# Designing a nanobody against NrdH-redoxin

The target is NrdH-redoxin from a Chloroflexota bacterium.

Target sequence: MNNSDIKFYTATWCGYCQSLKAFMDRNEINYSSFDIDENPDKIDDLYKYQNGGRTIPMLVYSDDDHQVNPKPNDVLKKIQSLN

Starting nanobody, numbered sequentially along the chain: QVQLQESGGGLVQAGGSLRLSCAASGNISSIHIMGWYRQAPGKERELVASIASSGKTYYADSVKGRFTISRDNAKNTVYLQMNSLKPEDTAVYYCAAFEFRFLSGSSRAAEITIYWGQGTQVTVSS

This is the structural model for those sequences.
């Protein structure tokens, strides 16, 4: 699915990030991970999308829309809207 | 609150070296990453190097092989050894410390707060 080119901002120590990851894996949602411990430069992306916030998890979709700390149903709804 | 005290900036000729230091004090128990940003005139601030509490390091491509970040945990101090300096390295260098806080409740999202030093000027003359 071309609409599944999702950027996932995460960290291994973030419990909800891992829960969201497990959800996306179960539903075969494609994403590229940006672990902030491995990619601390990507913290600036958090600031840009969130107008000064730096909260993880964050998803960025192919249309450059973003979600912060999303519920699973909101993720599915967004992906469906892109198809 | 976290306080960051930088030192070691100055004027140096191209090819020279400088060593920056940043000492952290205050409530530092939640600081996970420390590092250095720089901002040249007319440019956006960019992350130059960082070191996590795990020891993992990051370097911007423009400084790999020339800059080395290190940490003295006993002093809560990070150092940036800058070798083979170029005029393009001229910038204000800012120490940064990243505090990670969990939003209320278990297994919650996490928020990152950045504390900044006042900046130290590094000028590399040709």
């Amino acid at each position: 699915m071309n609409n599944s080119d999702i950027k996932f901002y995460t960290a291994t120590w973030c419990g909800y990030c891992q829960s969201l990851k497990a959800f996306m894996d179960r539903n075969e949602i494609n994403y590229s991970s940006f672990d902030i411990d491995e990619n601390p430069d990507k913290i600036d992306d958090l600031y840009k999308y969130q107008n000064g916030g730096r909260t993880i998890p964050m998803l960025v979709y192919s249309d450059d829309d973003h979600q912060v700390n999303p519920k699973p149903n909101d993720v599915l709804k967004k992906i469906q809207s892109l198809n | 609150q976290v306080q960051l005290q930088e030192s070691g900036g100055g004027l140096v000729q191209a090819g020279g070296s400088l060593r920056l230091s940043c000492a952290a004090s205050g409530n530092i128990s939640s600081i996970h990453i420390m590092g250095w940003y720089r901002q040249a005139p007319g440019k956006e601030r960019e992350l130059v190097a960082s070191i996590a509490s795990s020891g993992k390091t990051y370097y911007a491509d423009s400084v790999k092989g020339r800059f080395t970040i290190s940490r003295d945990n006993a002093k809560n101090t990070v150092y940036l050894q800058m070798n083979s300096l170029k005029p393009e390295d001229t910038a204000v260098y800012y120490c940064a410390a990243f505090e990670f806080r969990f939003l209320s409740g278990s297994s919650r999202a996490a928020e990152i707060t950045i504390y900044w030093g006042q900046g130290t000027q590094v000028t590399v003359s040709s």

All structures and effects described here are computed predictions rather than measurements, and real binding may differ.

## The surface around the target's Pro40 and Ile43

What does Y58Q, in the nanobody's CDR2, do to the starting design? It is predicted to destabilize the complex. Tyr58 lies against the target's Pro40 and Asp41, whereas with glutamine the nanobody cannot be placed reliably. Aromatic rings sit well on proline, and a flexible amide is probably a poor substitute.

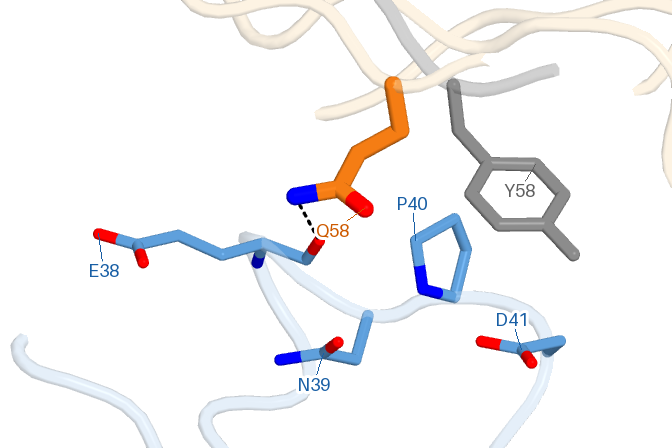
Y58Q near the target's Pro40 and Asp41, with the old side chain gray, the new one orange and target residues blue. Only one of the repeated predictions is pictured each time, with dashes for its possible hydrogen bonds; a bond that most other predictions lack is treated as absent in the text.

How does I112W in CDR3 compare with the starting design? This candidate is predicted to bind far worse. Ile112 touches the target's Ile36 and Ile43, and its backbone hydrogen-bonds to the backbone of the target's Arg54. Tryptophan leaves no trustworthy model of the complex, so the cause is an inference: its double ring may be too large for this hydrophobic site.

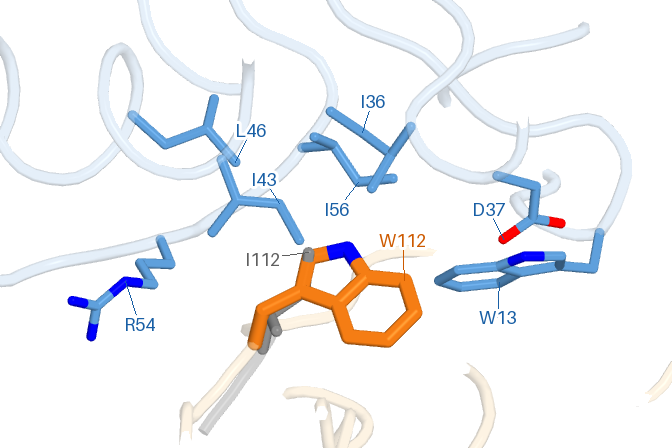
I112W among the target's Ile36, Ile43 and Arg54.

## CDR3 along the target's Asn69 and Trp13, with CDR2 alongside

What follows from removing a methyl group in CDR3 with A109G? The mutation is predicted to be beneficial. Ala109 rests against the target's Asn69, while Gly109 forms a hydrogen bond to that residue through its backbone. Glycine's small size and flexibility may let the loop settle closer. This becomes the best design so far.

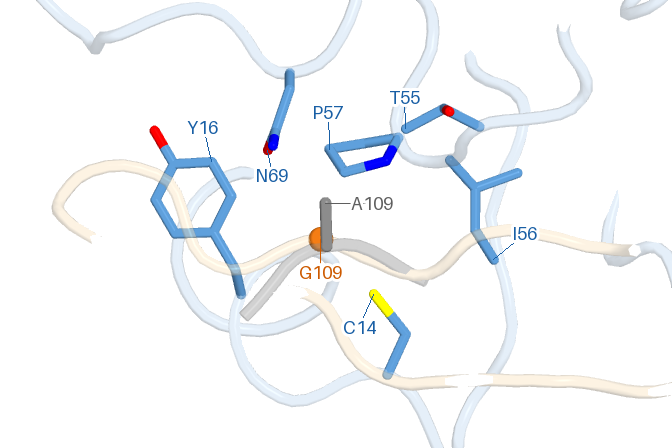
A109G beside the target's Tyr16, Ile56 and Asn69.

How does that design respond to Y58L in CDR2 together with R108K in CDR3? The pair is predicted to bind worse, and neither mutation is kept. Leu58 still reaches the target's Pro40 but gives up Asp41, and the nanobody's framework residue Leu47 loses Pro40. Arg108 lay against the target's Tyr16, whereas lysine only grazes Tyr16 and Asn69. Both sites lose contact, so the blame cannot be assigned to one.

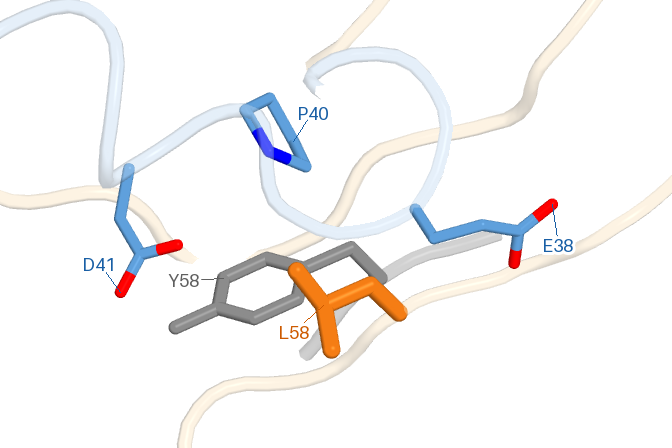
Y58L beside the target's Glu38, Pro40 and Asp41.

What happens when F100V shrinks a hydrophobic side chain in CDR3? It is predicted to stabilize the complex. Phe100 touches the target's Trp13 and Ile36. Valine keeps only Trp13, but the nanobody's His32, in CDR1, now meets that ring too. The smaller residue may leave room for histidine to approach, which would explain how giving up a contact can help. F100V joins A109G in the best design so far.

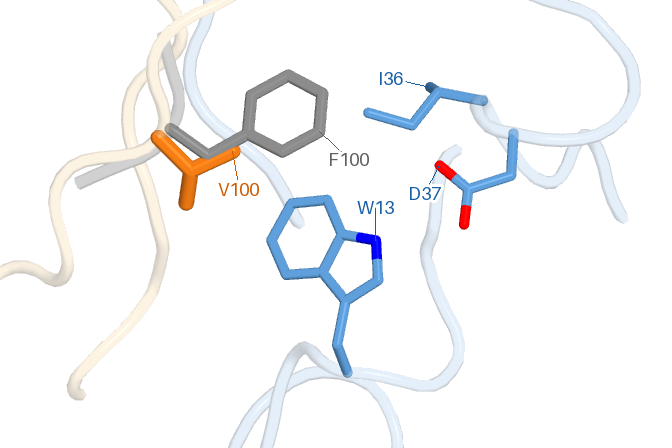
F100V with the target's Trp13, Ile36 and Asp37.

What is the combined effect of V100M, R108G and A110V, all in CDR3? It is predicted to be neutral, so the best design so far stands. Met100 touches the target's Ile36 as well as Trp13. Val110 keeps alanine's contact with Trp13 and its backbone hydrogen bond to the target's Ile56, and adds Cys14. Position 108 is marginal as either arginine or glycine.

The nanobody's Phe102 and the backbone of its Leu103 also engage the target's Tyr16, while Gly109 loses its bond to Asn69. Gains and losses may cancel, and the added contacts bring no net advantage.

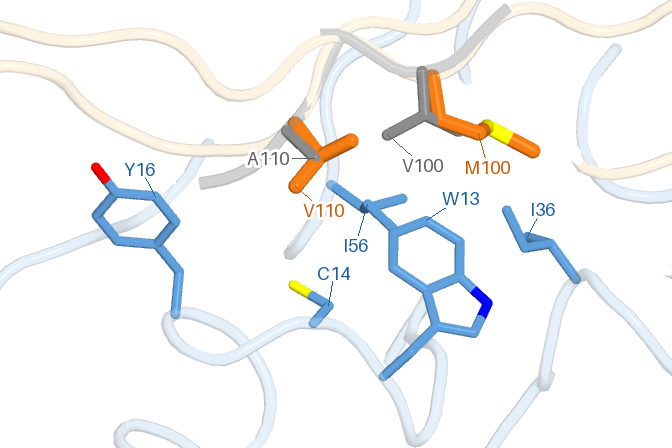
A110V and V100M near the target's Trp13, Cys14, Ile36 and Ile56.

## The rim of the site and the target's Arg54

How does the nanobody fare with S50D in CDR2 and S107Y in CDR3? The combination is predicted to be strongly deleterious and is set aside. Ser50 only brushes the target's Pro40, while Ser107 touches Tyr16 and Asn69 and hydrogen-bonds to the Asn69 backbone. No dependable bound structure emerges for the candidate. Tyrosine might crowd the space serine occupies, or aspartate might be repelled by the target's acidic residues around Pro40.

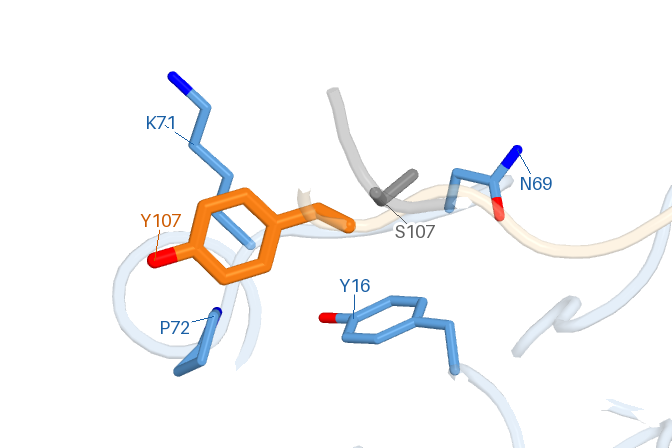
S107Y near the target's Tyr16, Asn69 and Lys71.

And if S50D is paired with F98Q in CDR3? This candidate is also predicted to bind far worse than the best design so far. Its position on the target is again too uncertain to read contacts from. Phe98 normally covers the target's Ile43, a job for which polar glutamine seems ill suited. S50D is common to both candidates and so is suspect, but it is never tested alone.

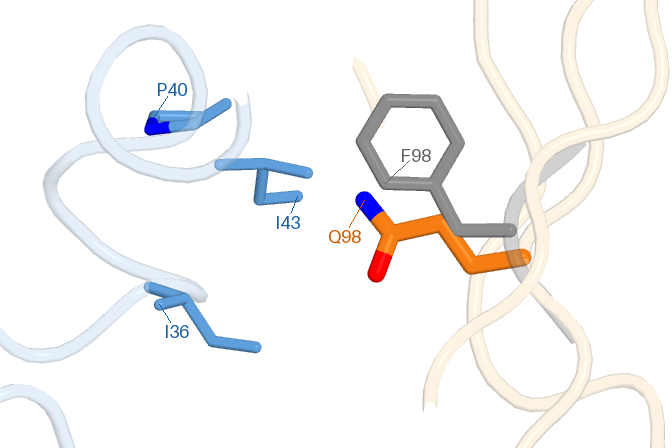
F98Q near the target's Ile36, Pro40 and Ile43.

What does removing a CDR3 side chain with I114G do? It is predicted to destabilize the complex severely. Ile114 leans on the target's Arg54, which glycine hardly reaches. The nanobody's Tyr58 also loses Asp41, although its Lys56 gains Asp37. Arginine has a hydrocarbon stretch beneath its charged tip, and covering it may matter here. Glycine could also loosen the loop. Isoleucine stays.

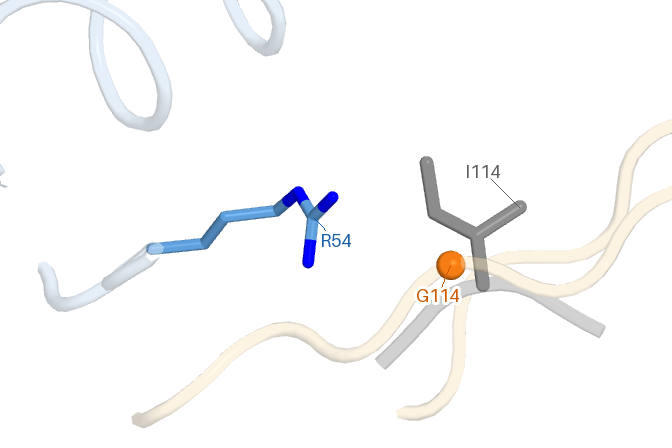
I114G beside the target's Arg54.

What comes of K56Y in CDR2 combined with G109V in CDR3? Together they are predicted to be deleterious, and both are dropped. Lys56 forms a salt bridge with the target's Glu38. Tyrosine replaces it with a hydrogen bond and touches both Asp37 and Glu38. Val109 contacts the target's Tyr16 and Asn69 but lacks glycine's backbone bond to Asn69.

Elsewhere, the nanobody's Ser54 gains a hydrogen bond to Asp37, and its Ala110 comes to rest on Ile56. These additions apparently do not offset the lost charge pair, the bulk at position 109, or both.

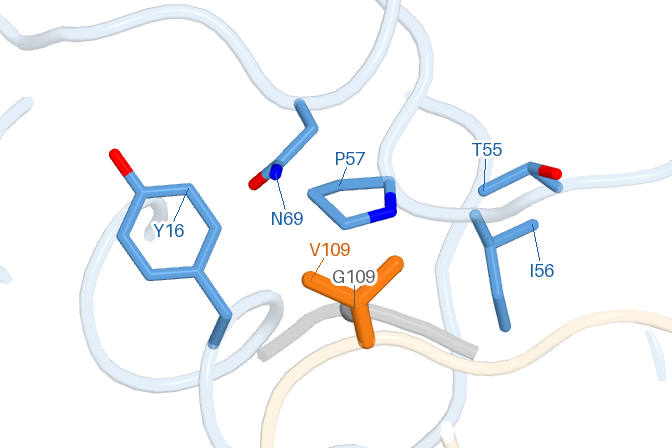
G109V among the target's Tyr16, Ile56 and Asn69.

How does the more modest trim of I114V compare with the best design so far? It is predicted to be neutral and is not adopted at this point. Valine maintains the contact with the target's Arg54, though the nanobody's Ile112 loses Ile43. Set beside the glycine result, this suggests that position 114 needs a side chain against Arg54 but can spare one carbon.

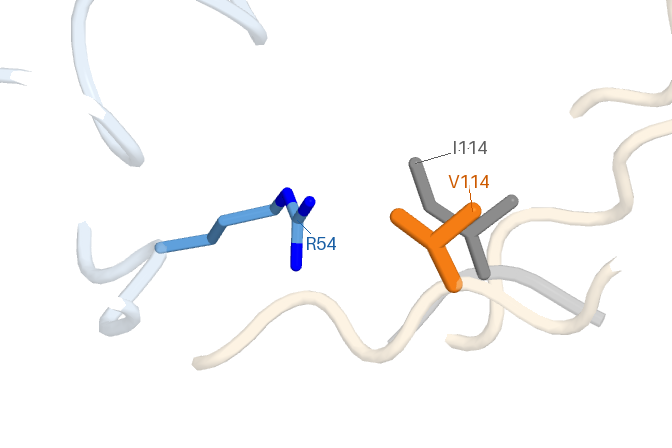
I114V against the target's Arg54.

## The target's acidic stretch and the middle of CDR3

What results from A52N in CDR2 with R108G and E111K in CDR3? The candidate is predicted to bind better, and all three mutations enter the best design so far. Ala52 merely touches the target's Asp37, whereas asparagine hydrogen-bonds to it, and the nanobody's Lys56 now contacts Asp37 too. Position 108 remains at the fringe of the target's Tyr16, and position 111 at the fringe of Arg54 and Thr55.

The improvement comes even though Gly109 loses its bond to Asn69 and Ile112 loses Ile43. An amide donor suits the Asp37 carboxylate, and the swap from glutamate to lysine could suit an acidic target surface, but no mutation can be credited individually.

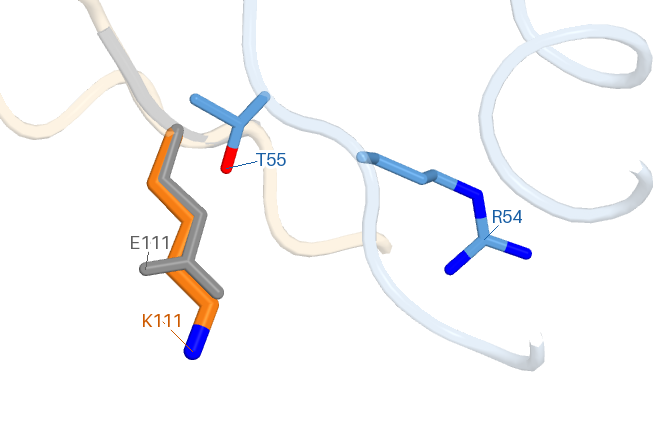
E111K near the target's Arg54 and Thr55.

What about adding a methyl group in CDR3 with S106T? It is predicted to leave binding about the same, so serine is retained. Neither residue makes lasting contact with the target, which probably explains the indifference. The nanobody's Ile112 regains the target's Ile43 without evident benefit.

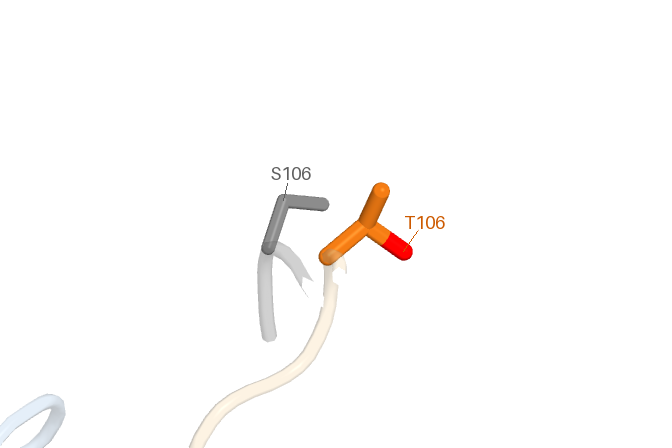
S106T, with no target residue close enough to be drawn.

How does CDR3 respond to F98W, S107V and G109F together? They are predicted to destabilize the complex greatly, and none is kept. Trp98 touches the target's Ile43 just as phenylalanine does. Val107 gives up serine's contact with Asn69 and only skims Gly15 and Tyr16. Phe109 presses against the target's Tyr16, Thr55 and Asn69, where glycine made only light contact.

The extra bulk may displace the loop. That would fit the predicted preference for glycine over alanine at position 109, but the other mutations could be responsible too.

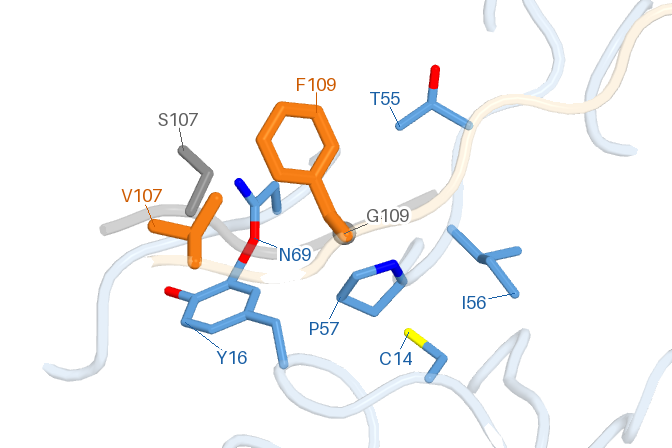
G109F and S107V near the target's Tyr16, Thr55 and Asn69.

What does Y58R do by placing a positive charge in CDR2 near the target's Asp41? It is predicted to bind worse, so tyrosine remains. Arginine forms no salt bridge, instead touching and hydrogen-bonding to the target's Asn39 and leaving Pro40 and Asp41. The nanobody's Leu47 also loses Pro40, and its His32 loses hydrogen bonds to Trp13 and Asp37.

Some contacts appear, between Asn52 and the target's Asp37, Gly109 and Asn69, and Ile112 and Ile43, but they seem not to compensate. Taken with the glutamine and leucine candidates, this suggests that the site favors a broad ring.

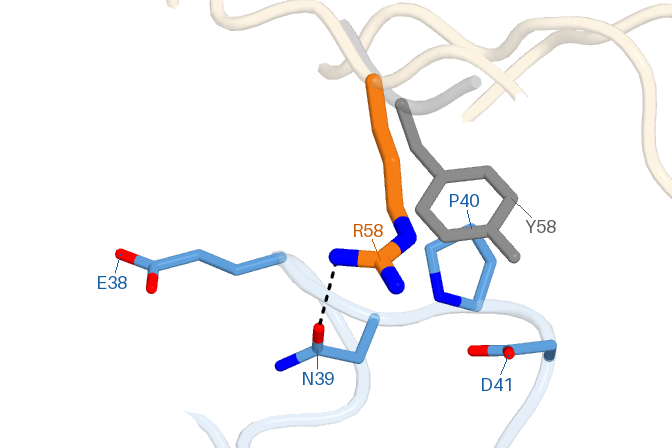
Y58R near the target's Asn39, Pro40 and Asp41.

## CDR1 and the CDR3 residues facing the target's Arg54

What happens when S30G in CDR1 accompanies I114V in CDR3? The pair is predicted to stabilize the complex and is carried forward. Position 30 has no persistent target contact either way, and Val114 preserves the contact with the target's Arg54. The nanobody's framework Tyr37 gains a hydrogen bond to the target's Asp44, and Gly109 recovers its bond to Asn69, while Ile112 loses Ile36.

I114V alone was neutral in an earlier design, so S30G may contribute indirectly through the shape of CDR1. The background has changed since then, however, and the local contacts do not explain the gain.

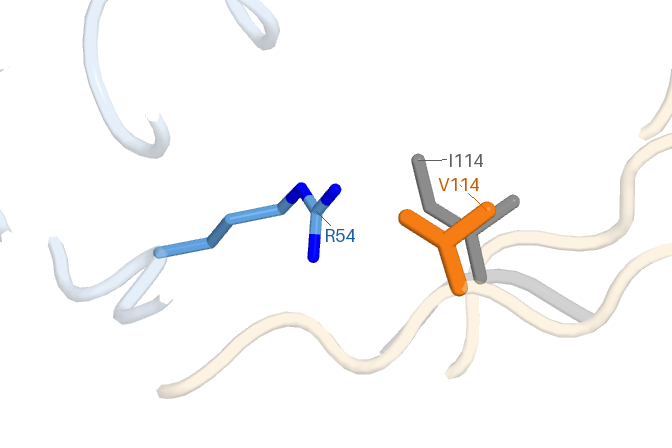
I114V next to the target's Arg54.

How does moving a branch point with I112L affect the best design so far? This CDR3 mutation is predicted to be beneficial and is kept. Ile112 at this stage touches the target's Arg54 and pairs with its backbone, but has slipped away from Ile36 and Ile43. Leucine preserves both interactions with Arg54 and reaches both isoleucines, although the bond between the nanobody's Tyr37 and Asp44 disappears. Leucine branches farther from the backbone, which probably lets it fill the site without the bulk of tryptophan.

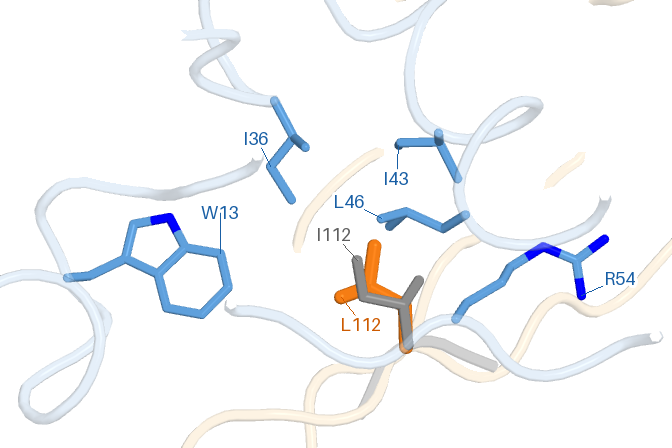
I112L among the target's Ile36, Ile43 and Arg54.

## What the target wants from a binder

The best design overall carries S30G, A52N, F100V, R108G, A109G, E111K, I112L and I114V. It is predicted to bind far better than the starting nanobody, and its interface is modelled with confidence.

Final sequence: QVQLQESGGGLVQAGGSLRLSCAASGNISGIHIMGWYRQAPGKERELVASINSSGKTYYADSVKGRFTISRDNAKNTVYLQMNSLKPEDTAVYYCAAFEVRFLSGSSGGAKLTVYWGQGTQVTVSS

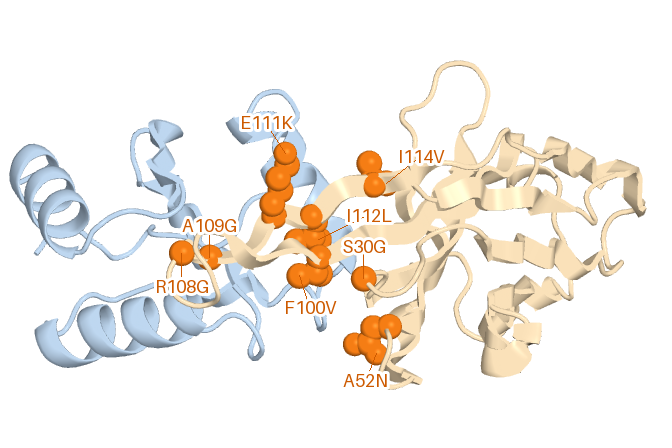
The whole final complex, with the target pale blue, the nanobody pale orange and side chains that differ from the start shown as orange spheres.

The predictions favor hydrophobic side chains of well-matched size in CDR3. Leu112 fits against the target's Ile36, Ile43 and Arg54, Phe98 covers Ile43, and valine or isoleucine at position 114 supports Arg54. The target's Trp13 is surrounded by the nanobody's His32, Val100, Phe102 and Ala110, with valine preferred to phenylalanine at position 100. Backbone hydrogen bonds from Ala110 to the target's Ile56 and from Leu112 to Arg54 hold the loop in place, and glycine is favored at position 109, near Asn69.

Along the target's acidic stretch, the favored design offers hydrogen-bonding groups and a positive charge: His32 and Asn52 for Asp37, and Lys56 for Glu38. Tyrosine at position 58, helped by Leu47, covers the target's Pro40 and Asp41.

The predictions argue against tryptophan at nanobody position 112, glycine at 114, and glutamine or arginine at 58. With less certainty, because these were tested only in combinations, they also disfavor aspartate at 50, tyrosine at 56, leucine at 58, glutamine or tryptophan at 98, and larger side chains at 107 and 109.